Interviewer: The target is the flagellar protein FliT from Psychromonas: MNNIKAKLEQIFEFEKELNILLDEEDYESFKQQQDLFAAQLKDFLKKYSQAELNEEITQLKRLDDLVEKLRERADIDAKKLKAQSLKMQRNKSKINAYK

The starting antibody Fv is: VH: EVQLVESGGGLVQPGGSLRLSCAASGFNFRVYSMNWVRQAPGKGLEWVGEIKRPVDGYTTHYAESVKGRFTISRDDSKNSLYLQMNSLKTEDTAVYYCARAVQISNPRGYIYRYFDPWGQGTTVTVSS VL: DIVMTQTPLSLSVTPGQPASISCKSSQSLVDSDGVTHLNWVLQKPGQSPQRLIYEVSNRFSGVPDRFSGSGSGTDFTLKISRVEAEDVGVYYCMQTLDGYTFGQGTKLEIK

This is the structural model for those sequences.
Amino acid sequence: MNNIKAKLEQIFEFEKELNILLDEEDYESFKQQQDLFAAQLKDFLKKYSQAELNEEITQLKRLDDLVEKLRERADIDAKKLKAQSLKMQRNKSKINAYK
Amino acid sequence: EVQLVESGGGLVQPGGSLRLSCAASGFNFRVYSMNWVRQAPGKGLEWVGEIKRPVDGYTTHYAESVKGRFTISRDDSKNSLYLQMNSLKTEDTAVYYCARAVQISNPRGYIYRYFDPWGQGTTVTVSS
Amino acid sequence: DIVMTQTPLSLSVTPGQPASISCKSSQSLVDSDGVTHLNWVLQKPGQSPQRLIYEVSNRFSGVPDRFSGSGSGTDFTLKISRVEAEDVGVYYCMQTLDGYTFGQGTKLEIK
């Protein structure tokens, strides 16, 4: 439970949860949980020696790729949400103008 | 709004069993660890136990005073937390609160923990 | 187990006067990153507990600035600069370093 492999598995499960929050469009929870994820990843990298981390380098490279893809996905969803909000405001303004 | 509502309290004889429920609303239940805290009449707060979120493997921890007798579980599809109490004793008489454990990260990346919200409580009386 | 000891257990204060509550832990509450895991909780008469202060000195939103927390390591203090009638209740310190443990509580009353 306290070995590097078990901790890394927990970090992978957390990354999966972040993707689920985006699937559900729960952006409030995603933002909060993303900050916690970053803190837990920082704690993980600080806790283990360079030798221990090197033994898991393949999984760390996989994690880095997943995190980058998650960030890119989040950026796209944020732009989409902003565009939807602006469209709703314009539609309300058009309706009020014709009254 | 974020709410927790306990239920299932009542009068039970020593050696009996009781199951408490805590209904959560207004937040994403699945991403938080949950806790039970009790308060005996005229006494202070006593932590009973916790159940971690799915990401952390639903791990449970208990106060020594209840270990082996109480079981915490959760059903994330129903936004519900449970406390199964077995082999009840008179000293288990208390108001039982559920509480959401919040973990946050500051800008320096450090983790803090606190309870918010707390439920309104449900009363358990263990008496002959 | 980390033991939390509060003094005094009861405090009676004239409105407008200051109040001070001490909390001592049986071991340091500082983690390996230098974070101190000490919170304050308030339970007003007939109510559920509510959050007050986290990480020694940080007030939650809605908590008046007359409340201040201080301390380090094993010794912590909650101060109320000018006690008001709405401040009555029981104040608990709580450690969150290793599990959760509350102090015995300090009952604040208005004289």

Designer: Every structure and outcome here is a computed prediction, with no experimental confirmation.

Interviewer: Numbering sequentially along each chain, the first edit is VH V55W. What does it do?

Designer: VH Val55, in CDR-H2, rests against the target's Glu13, Phe14 and Glu17. With tryptophan, predicted binding is about the same, so the start remains the best design so far. The ring covers the same residues, while VH Arg53 loses its contact with target Phe14. There seems to be room for a large hydrophobic group, but no net reward for it.

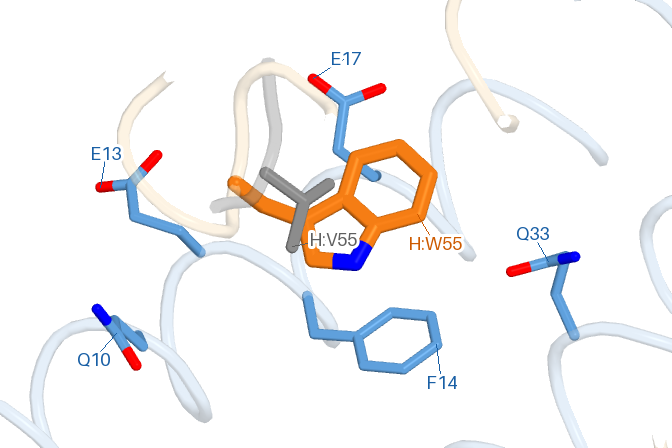
VH V55W near target Glu13, Phe14 and Glu17, with the old side chain in gray, the new one in orange and target residues in blue. In every panel, a dashed line is a polar contact in that particular model; the text goes by what most predictions agree on, which may be fewer bonds.

Interviewer: What about VH V55P at the same spot?

Designer: Proline replaces the valine lying on target Glu13, Phe14 and Glu17, and predicted affinity falls sharply. No reliable bound arrangement emerges, so there are no new contacts to read. Proline is nonpolar, but it restricts the backbone and may distort the loop.

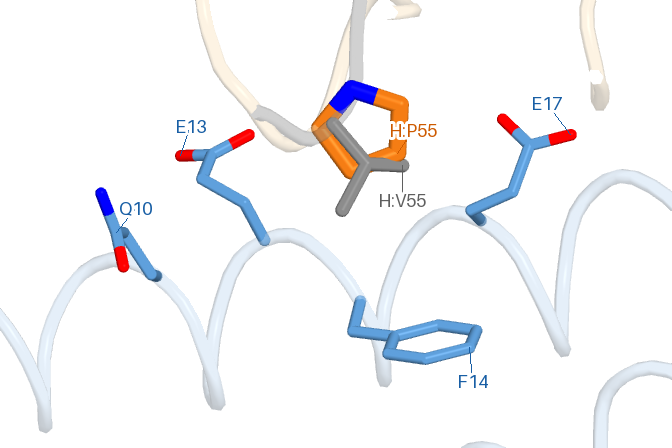
VH V55P overlaid on the earlier design's pose, beside target Glu13, Phe14 and Glu17.

Interviewer: How does the pair VH Y32R/I111L fare?

Designer: VH Tyr32 in CDR-H1 hydrogen-bonds to target Gln32, and VH Ile111 in CDR-H3 sits against target Leu36 and Ala39. Predicted binding is much weaker, and the antibody cannot be placed with confidence. Trading a ring for a charge could be responsible, as could moving the branch of a hydrophobic side chain. This design cannot separate the two.

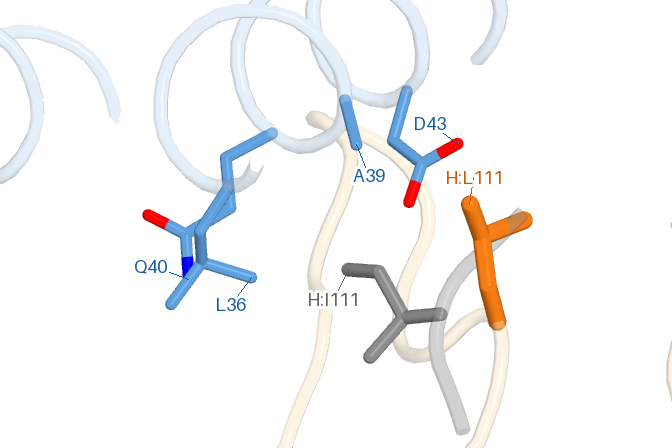
VH I111L superimposed on the earlier design's pose, with target Leu36, Ala39, Gln40 and Asp43.

Interviewer: What happens with VH G109D?

Designer: VH Gly109 in CDR-H3 only grazes target Ala39. Predicted affinity holds roughly steady, and glycine stays. The aspartate lies against target Ala38, Ala39 and Lys42. That lysine gains a salt bridge to VL Asp33 but loses its backbone hydrogen bond with VH Arg108, so the changes may offset each other.

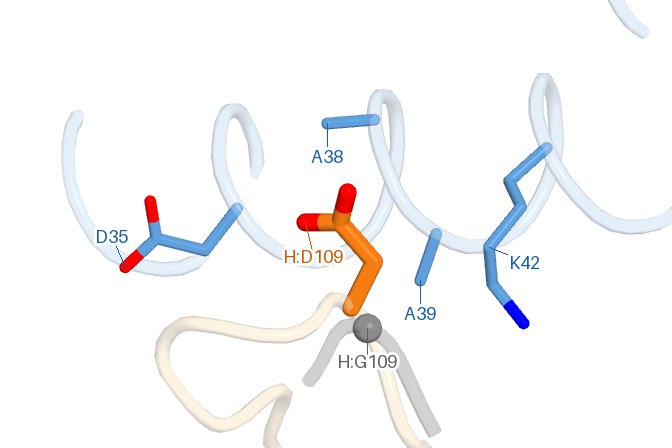
VH G109D beside target Asp35, Ala38, Ala39 and Lys42.

Interviewer: And VH V55H, back in CDR-H2?

Designer: This again removes the valine that covers target Glu13, Phe14 and Glu17. Predicted binding is far weaker, with no dependable model of the complex. Size is an unlikely cause, since tryptophan fits. The more polar histidine may be a poor partner for the target's phenylalanine ring and the carbon stems of its glutamates.

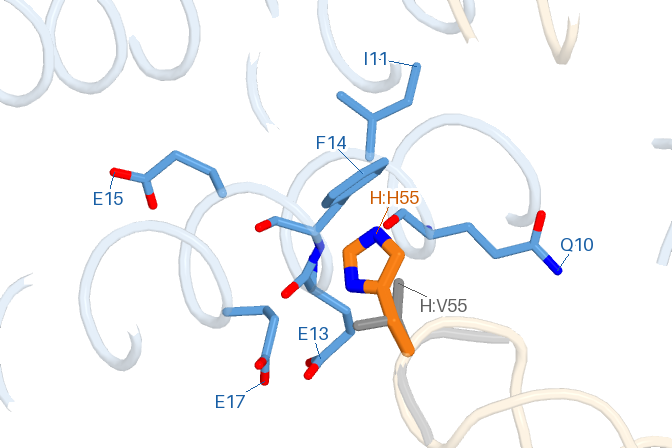
VH V55H placed on the earlier design's pose, near target Glu13, Phe14 and Glu17.

Interviewer: What does VH R30F change?

Designer: VH Arg30 in CDR-H1 lies along target Glu17 and forms salt bridges with both Glu17 and Glu24. Phenylalanine brings a steep fall in predicted affinity and leaves the binding position uncertain. Those glutamates are about two helical turns apart, and a neutral ring cannot pair with their charges, which probably explains the loss.

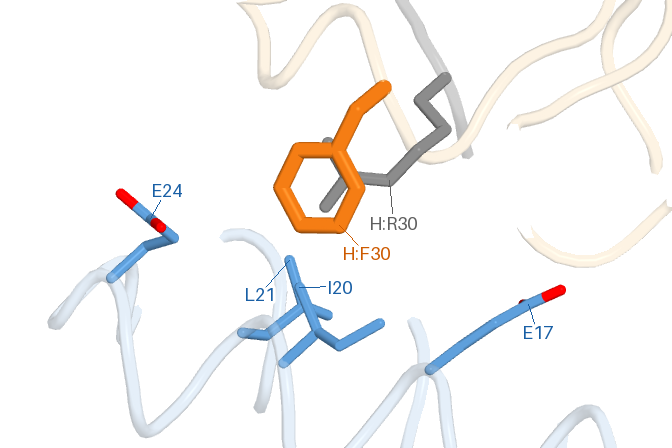
VH R30F with target Glu17, Ile20, Leu21 and Glu24.

Interviewer: And a small residue there, VH R30G?

Designer: The same arginine, bridging target Glu17 and Glu24, now loses its whole side chain. Predicted binding is again much weaker, without a trustworthy pose. Since a bulky residue and a tiny one fare alike, the missing salt bridges are the likeliest shared cause.

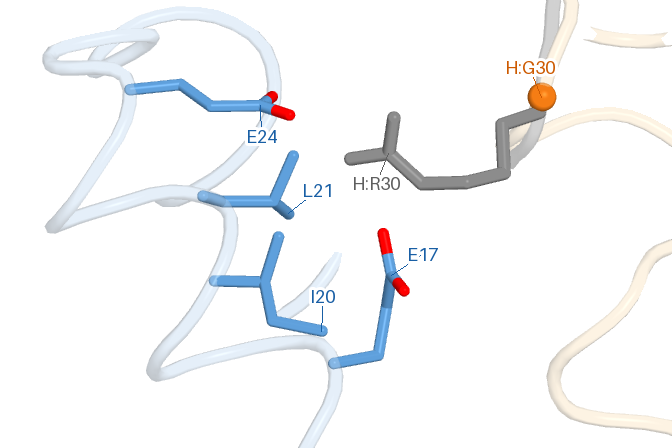
VH R30G overlaid on the earlier design's pose, facing target Glu17, Ile20, Leu21 and Glu24.

Interviewer: How about VH N28H, in the same loop?

Designer: VH Asn28 hydrogen-bonds to Asp26, in a loop of the target. With histidine, predicted affinity falls a long way, and the complex is too uncertain to interpret. Histidine can make hydrogen bonds too, but its ring may not put a donor where the compact amide does.

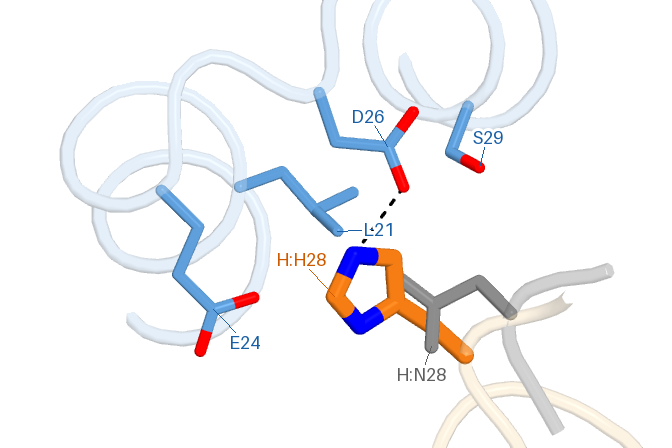
VH N28H near target Leu21, Glu24, Asp26 and Ser29.

Interviewer: What comes of VH G109Y?

Designer: Tyrosine replaces the glycine that brushes target Ala39. Predicted binding is essentially unchanged, so the start is still the best design so far. The tyrosine contacts target Ala38, Ala39 and Lys42 and makes a backbone hydrogen bond with that lysine, while VH Arg108 loses its own. VL Asp33 again gains a salt bridge to the lysine. The position appears tolerant, with added contacts bringing no net benefit.

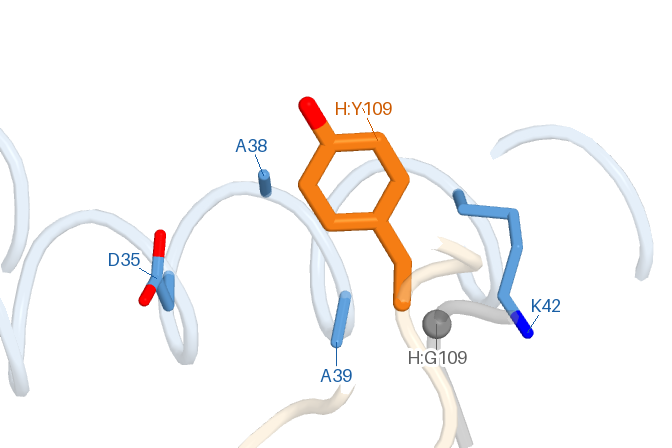
VH G109Y alongside target Asp35, Ala38, Ala39 and Lys42.

Interviewer: What about VH V31Y/V55L?

Designer: VH Val31 in CDR-H1 nestles among target Glu17, Leu21 and Gln33, while VH Val55 meets target Glu13, Phe14 and Glu17. Together the edits make predicted binding far weaker, and no convincing pose results. Tyrosine may be too large for its site, and leucine looks the milder change, but neither edit is seen alone.

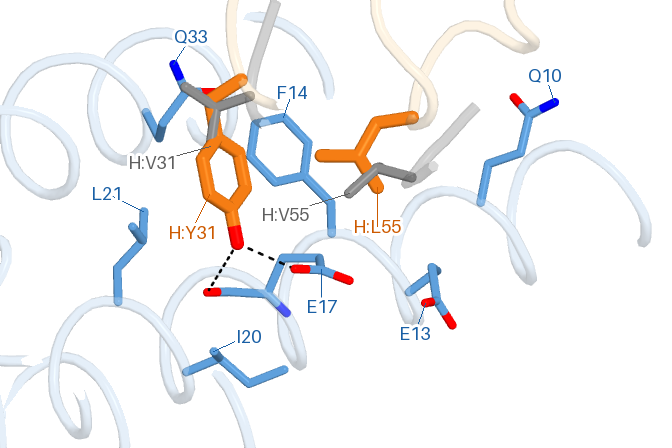
VH V31Y/V55L with target Glu13, Phe14, Glu17, Leu21 and Gln33.

Interviewer: And VH V31I?

Designer: This adds one carbon to the valine touching target Glu17, Leu21 and Gln33. Predicted affinity rises, making this the best design so far, and the edit is carried forward. Isoleucine stays against target Glu17 and Gln33 but no longer rests on Leu21. It may fill the space more snugly, though the contacts alone do not explain the gain.

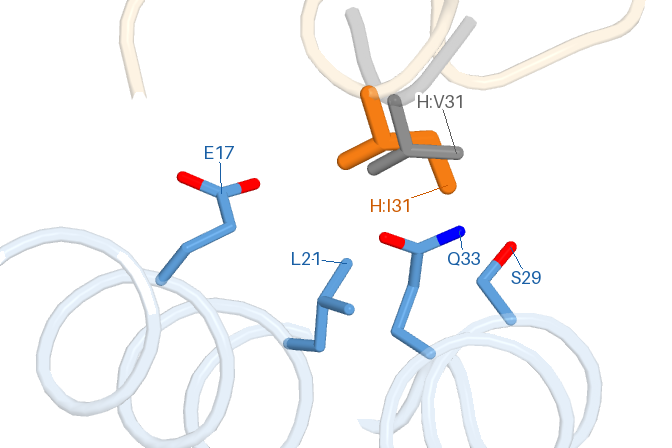
VH V31I among target Glu17, Leu21, Ser29 and Gln33.

Interviewer: On that background, what does VH R30I/Q103I do?

Designer: VH Arg30 pairs with target Glu17 and Glu24, and VH Gln103 in CDR-H3 leans on target Leu36. Predicted binding is much weaker than for the best design so far, and the antibody has no reliable placement. Losing the arginine could be enough, judging by its other replacements, so the effect of VH Q103I remains unknown.

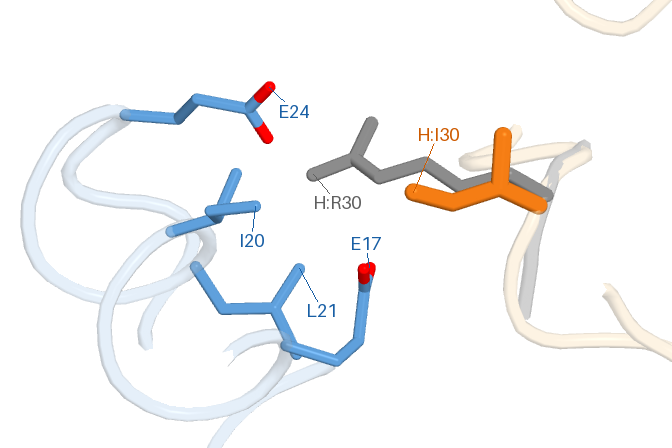
VH R30I superimposed on the earlier design's pose, near target Glu17, Ile20, Leu21 and Glu24.

Interviewer: How does VH V55R turn out?

Designer: The valine touches target Phe14 along with the acidic Glu13 and Glu17. Predicted affinity falls heavily with arginine, and no clear binding mode remains. Nearby glutamates do not guarantee that a positive charge will suit a site. As histidine also suggests, this one seems to need a largely nonpolar surface.

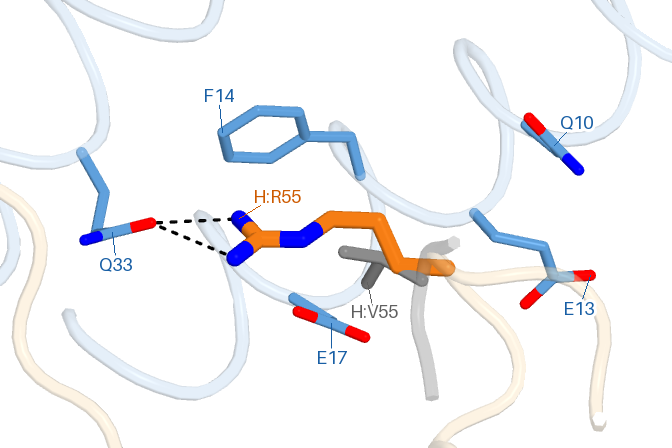
VH V55R beside target Glu13, Phe14, Glu17 and Gln33.

Interviewer: What is the effect of VH D56E/I104D?

Designer: VH Asp56 in CDR-H2 has only glancing contact with target Gln10, as does VH Ile104 in CDR-H3 with target Gln32 and Leu36. Predicted binding is stronger, and both edits join VH V31I in the best design so far. The new residues touch the same partners just as lightly, and VH Tyr32 loses its hydrogen bond to target Gln32. These contacts do not account for the improvement, and neither edit can take the credit alone.

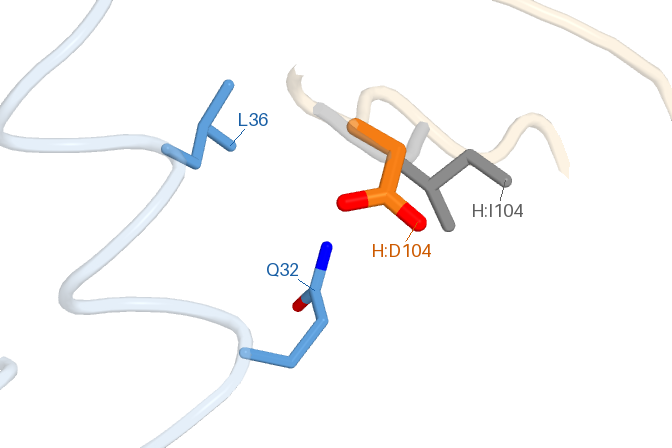
VH I104D next to target Gln32 and Leu36.

Interviewer: What about VH R53I?

Designer: VH Arg53 in CDR-H2 lies against target Phe14 and hydrogen-bonds to target Gln33. Predicted affinity falls, so arginine stays. Isoleucine makes no consistent contact with the target. It is probably too short to reach, and its side chain cannot supply the hydrogen bond.

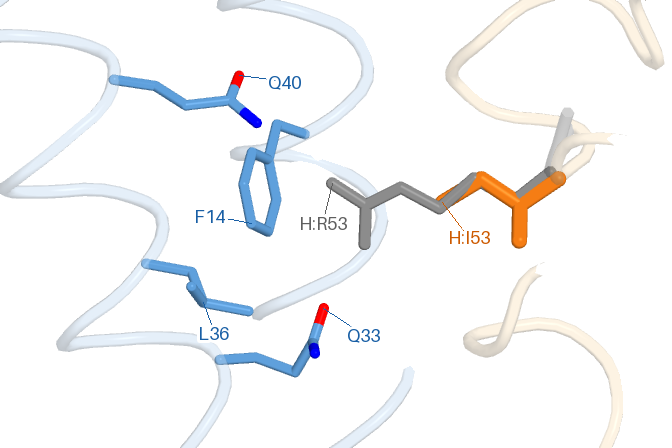
VH R53I with target Phe14, Gln33, Leu36 and Gln40.

Interviewer: And VH S105V?

Designer: In the best design so far, VH Ser105 in CDR-H3 only skims target Asp35, Leu36, Ala39 and Lys87. With valine, predicted affinity rises, and the edit is kept. Valine settles against target Asp35, Leu36 and Ala39, although VH Arg108 loses its backbone hydrogen bond with target Lys42. A small branched hydrophobic side chain likely suits that leucine and alanine surface better than a hydroxyl does.

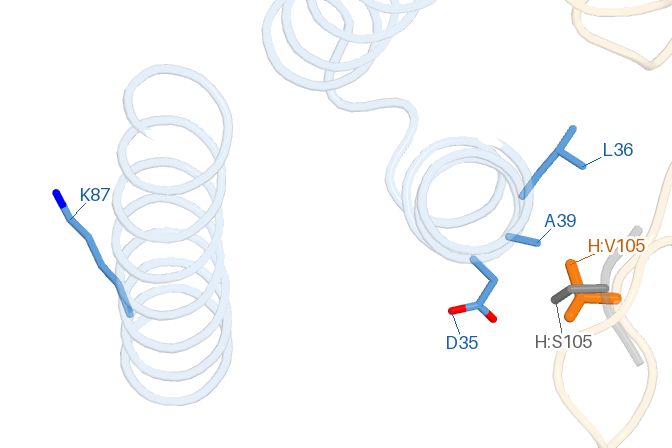
VH S105V near target Asp35, Leu36, Ala39 and Lys87.

Interviewer: Which design is best overall?

Designer: The one carrying VH V31I/D56E/I104D/S105V, with VL unchanged. Its predicted binding is far stronger than that of the start, and its interface is modelled with confidence. Its sequence is: VH: EVQLVESGGGLVQPGGSLRLSCAASGFNFRIYSMNWVRQAPGKGLEWVGEIKRPVEGYTTHYAESVKGRFTISRDDSKNSLYLQMNSLKTEDTAVYYCARAVQDVNPRGYIYRYFDPWGQGTTVTVSS VL: DIVMTQTPLSLSVTPGQPASISCKSSQSLVDSDGVTHLNWVLQKPGQSPQRLIYEVSNRFSGVPDRFSGSGSGTDFTLKISRVEAEDVGVYYCMQTLDGYTFGQGTKLEIK

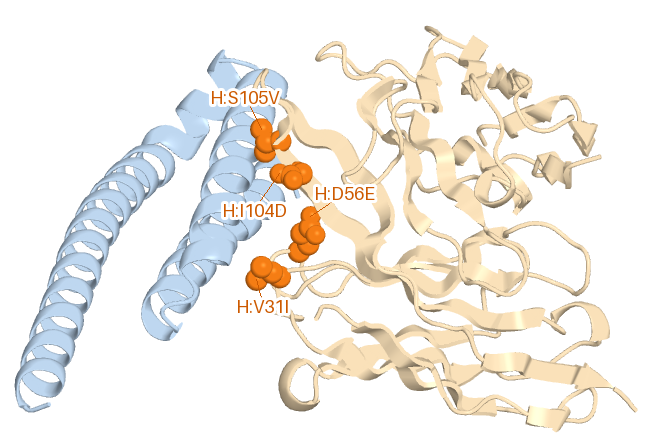
The whole final complex, with the target in pale blue, the binder in pale orange and the side chains of VH V31I/D56E/I104D/S105V as orange spheres.

Interviewer: So what does this target want from a binder?

Designer: The predictions favor keeping specific polar anchors. VH Arg30 supplies a long, positive side chain for target Glu17 and Glu24, and VH Asn28 a compact amide for target Asp26. VH Arg53 reaches target Phe14 and Gln33. Beside these, the predictions favor hydrophobic residues, with isoleucine at VH 31 and valine at VH 55, where tryptophan is also tolerated.

In CDR-H3, they favor branched hydrophobic side chains, VH Val105 and Ile111, over target Leu36 and Ala39. Polar contacts border that patch in the final model. VH Gln103 and Asp104 hydrogen-bond with target Gln32, though the aspartate's benefit is seen only together with VH Glu56. VH Gly109 and Tyr110 meet target Lys42, and VL Asp33 pairs with target Lys46 despite lying near the like-charged Asp43.

The predictions argue against removing the anchors and against proline, histidine or arginine at VH 55. VH Y32R/I111L and VH V31Y/V55L are also unfavorable as pairs. Aspartate or tyrosine at VH 109 adds contacts but leaves predicted affinity about where it is.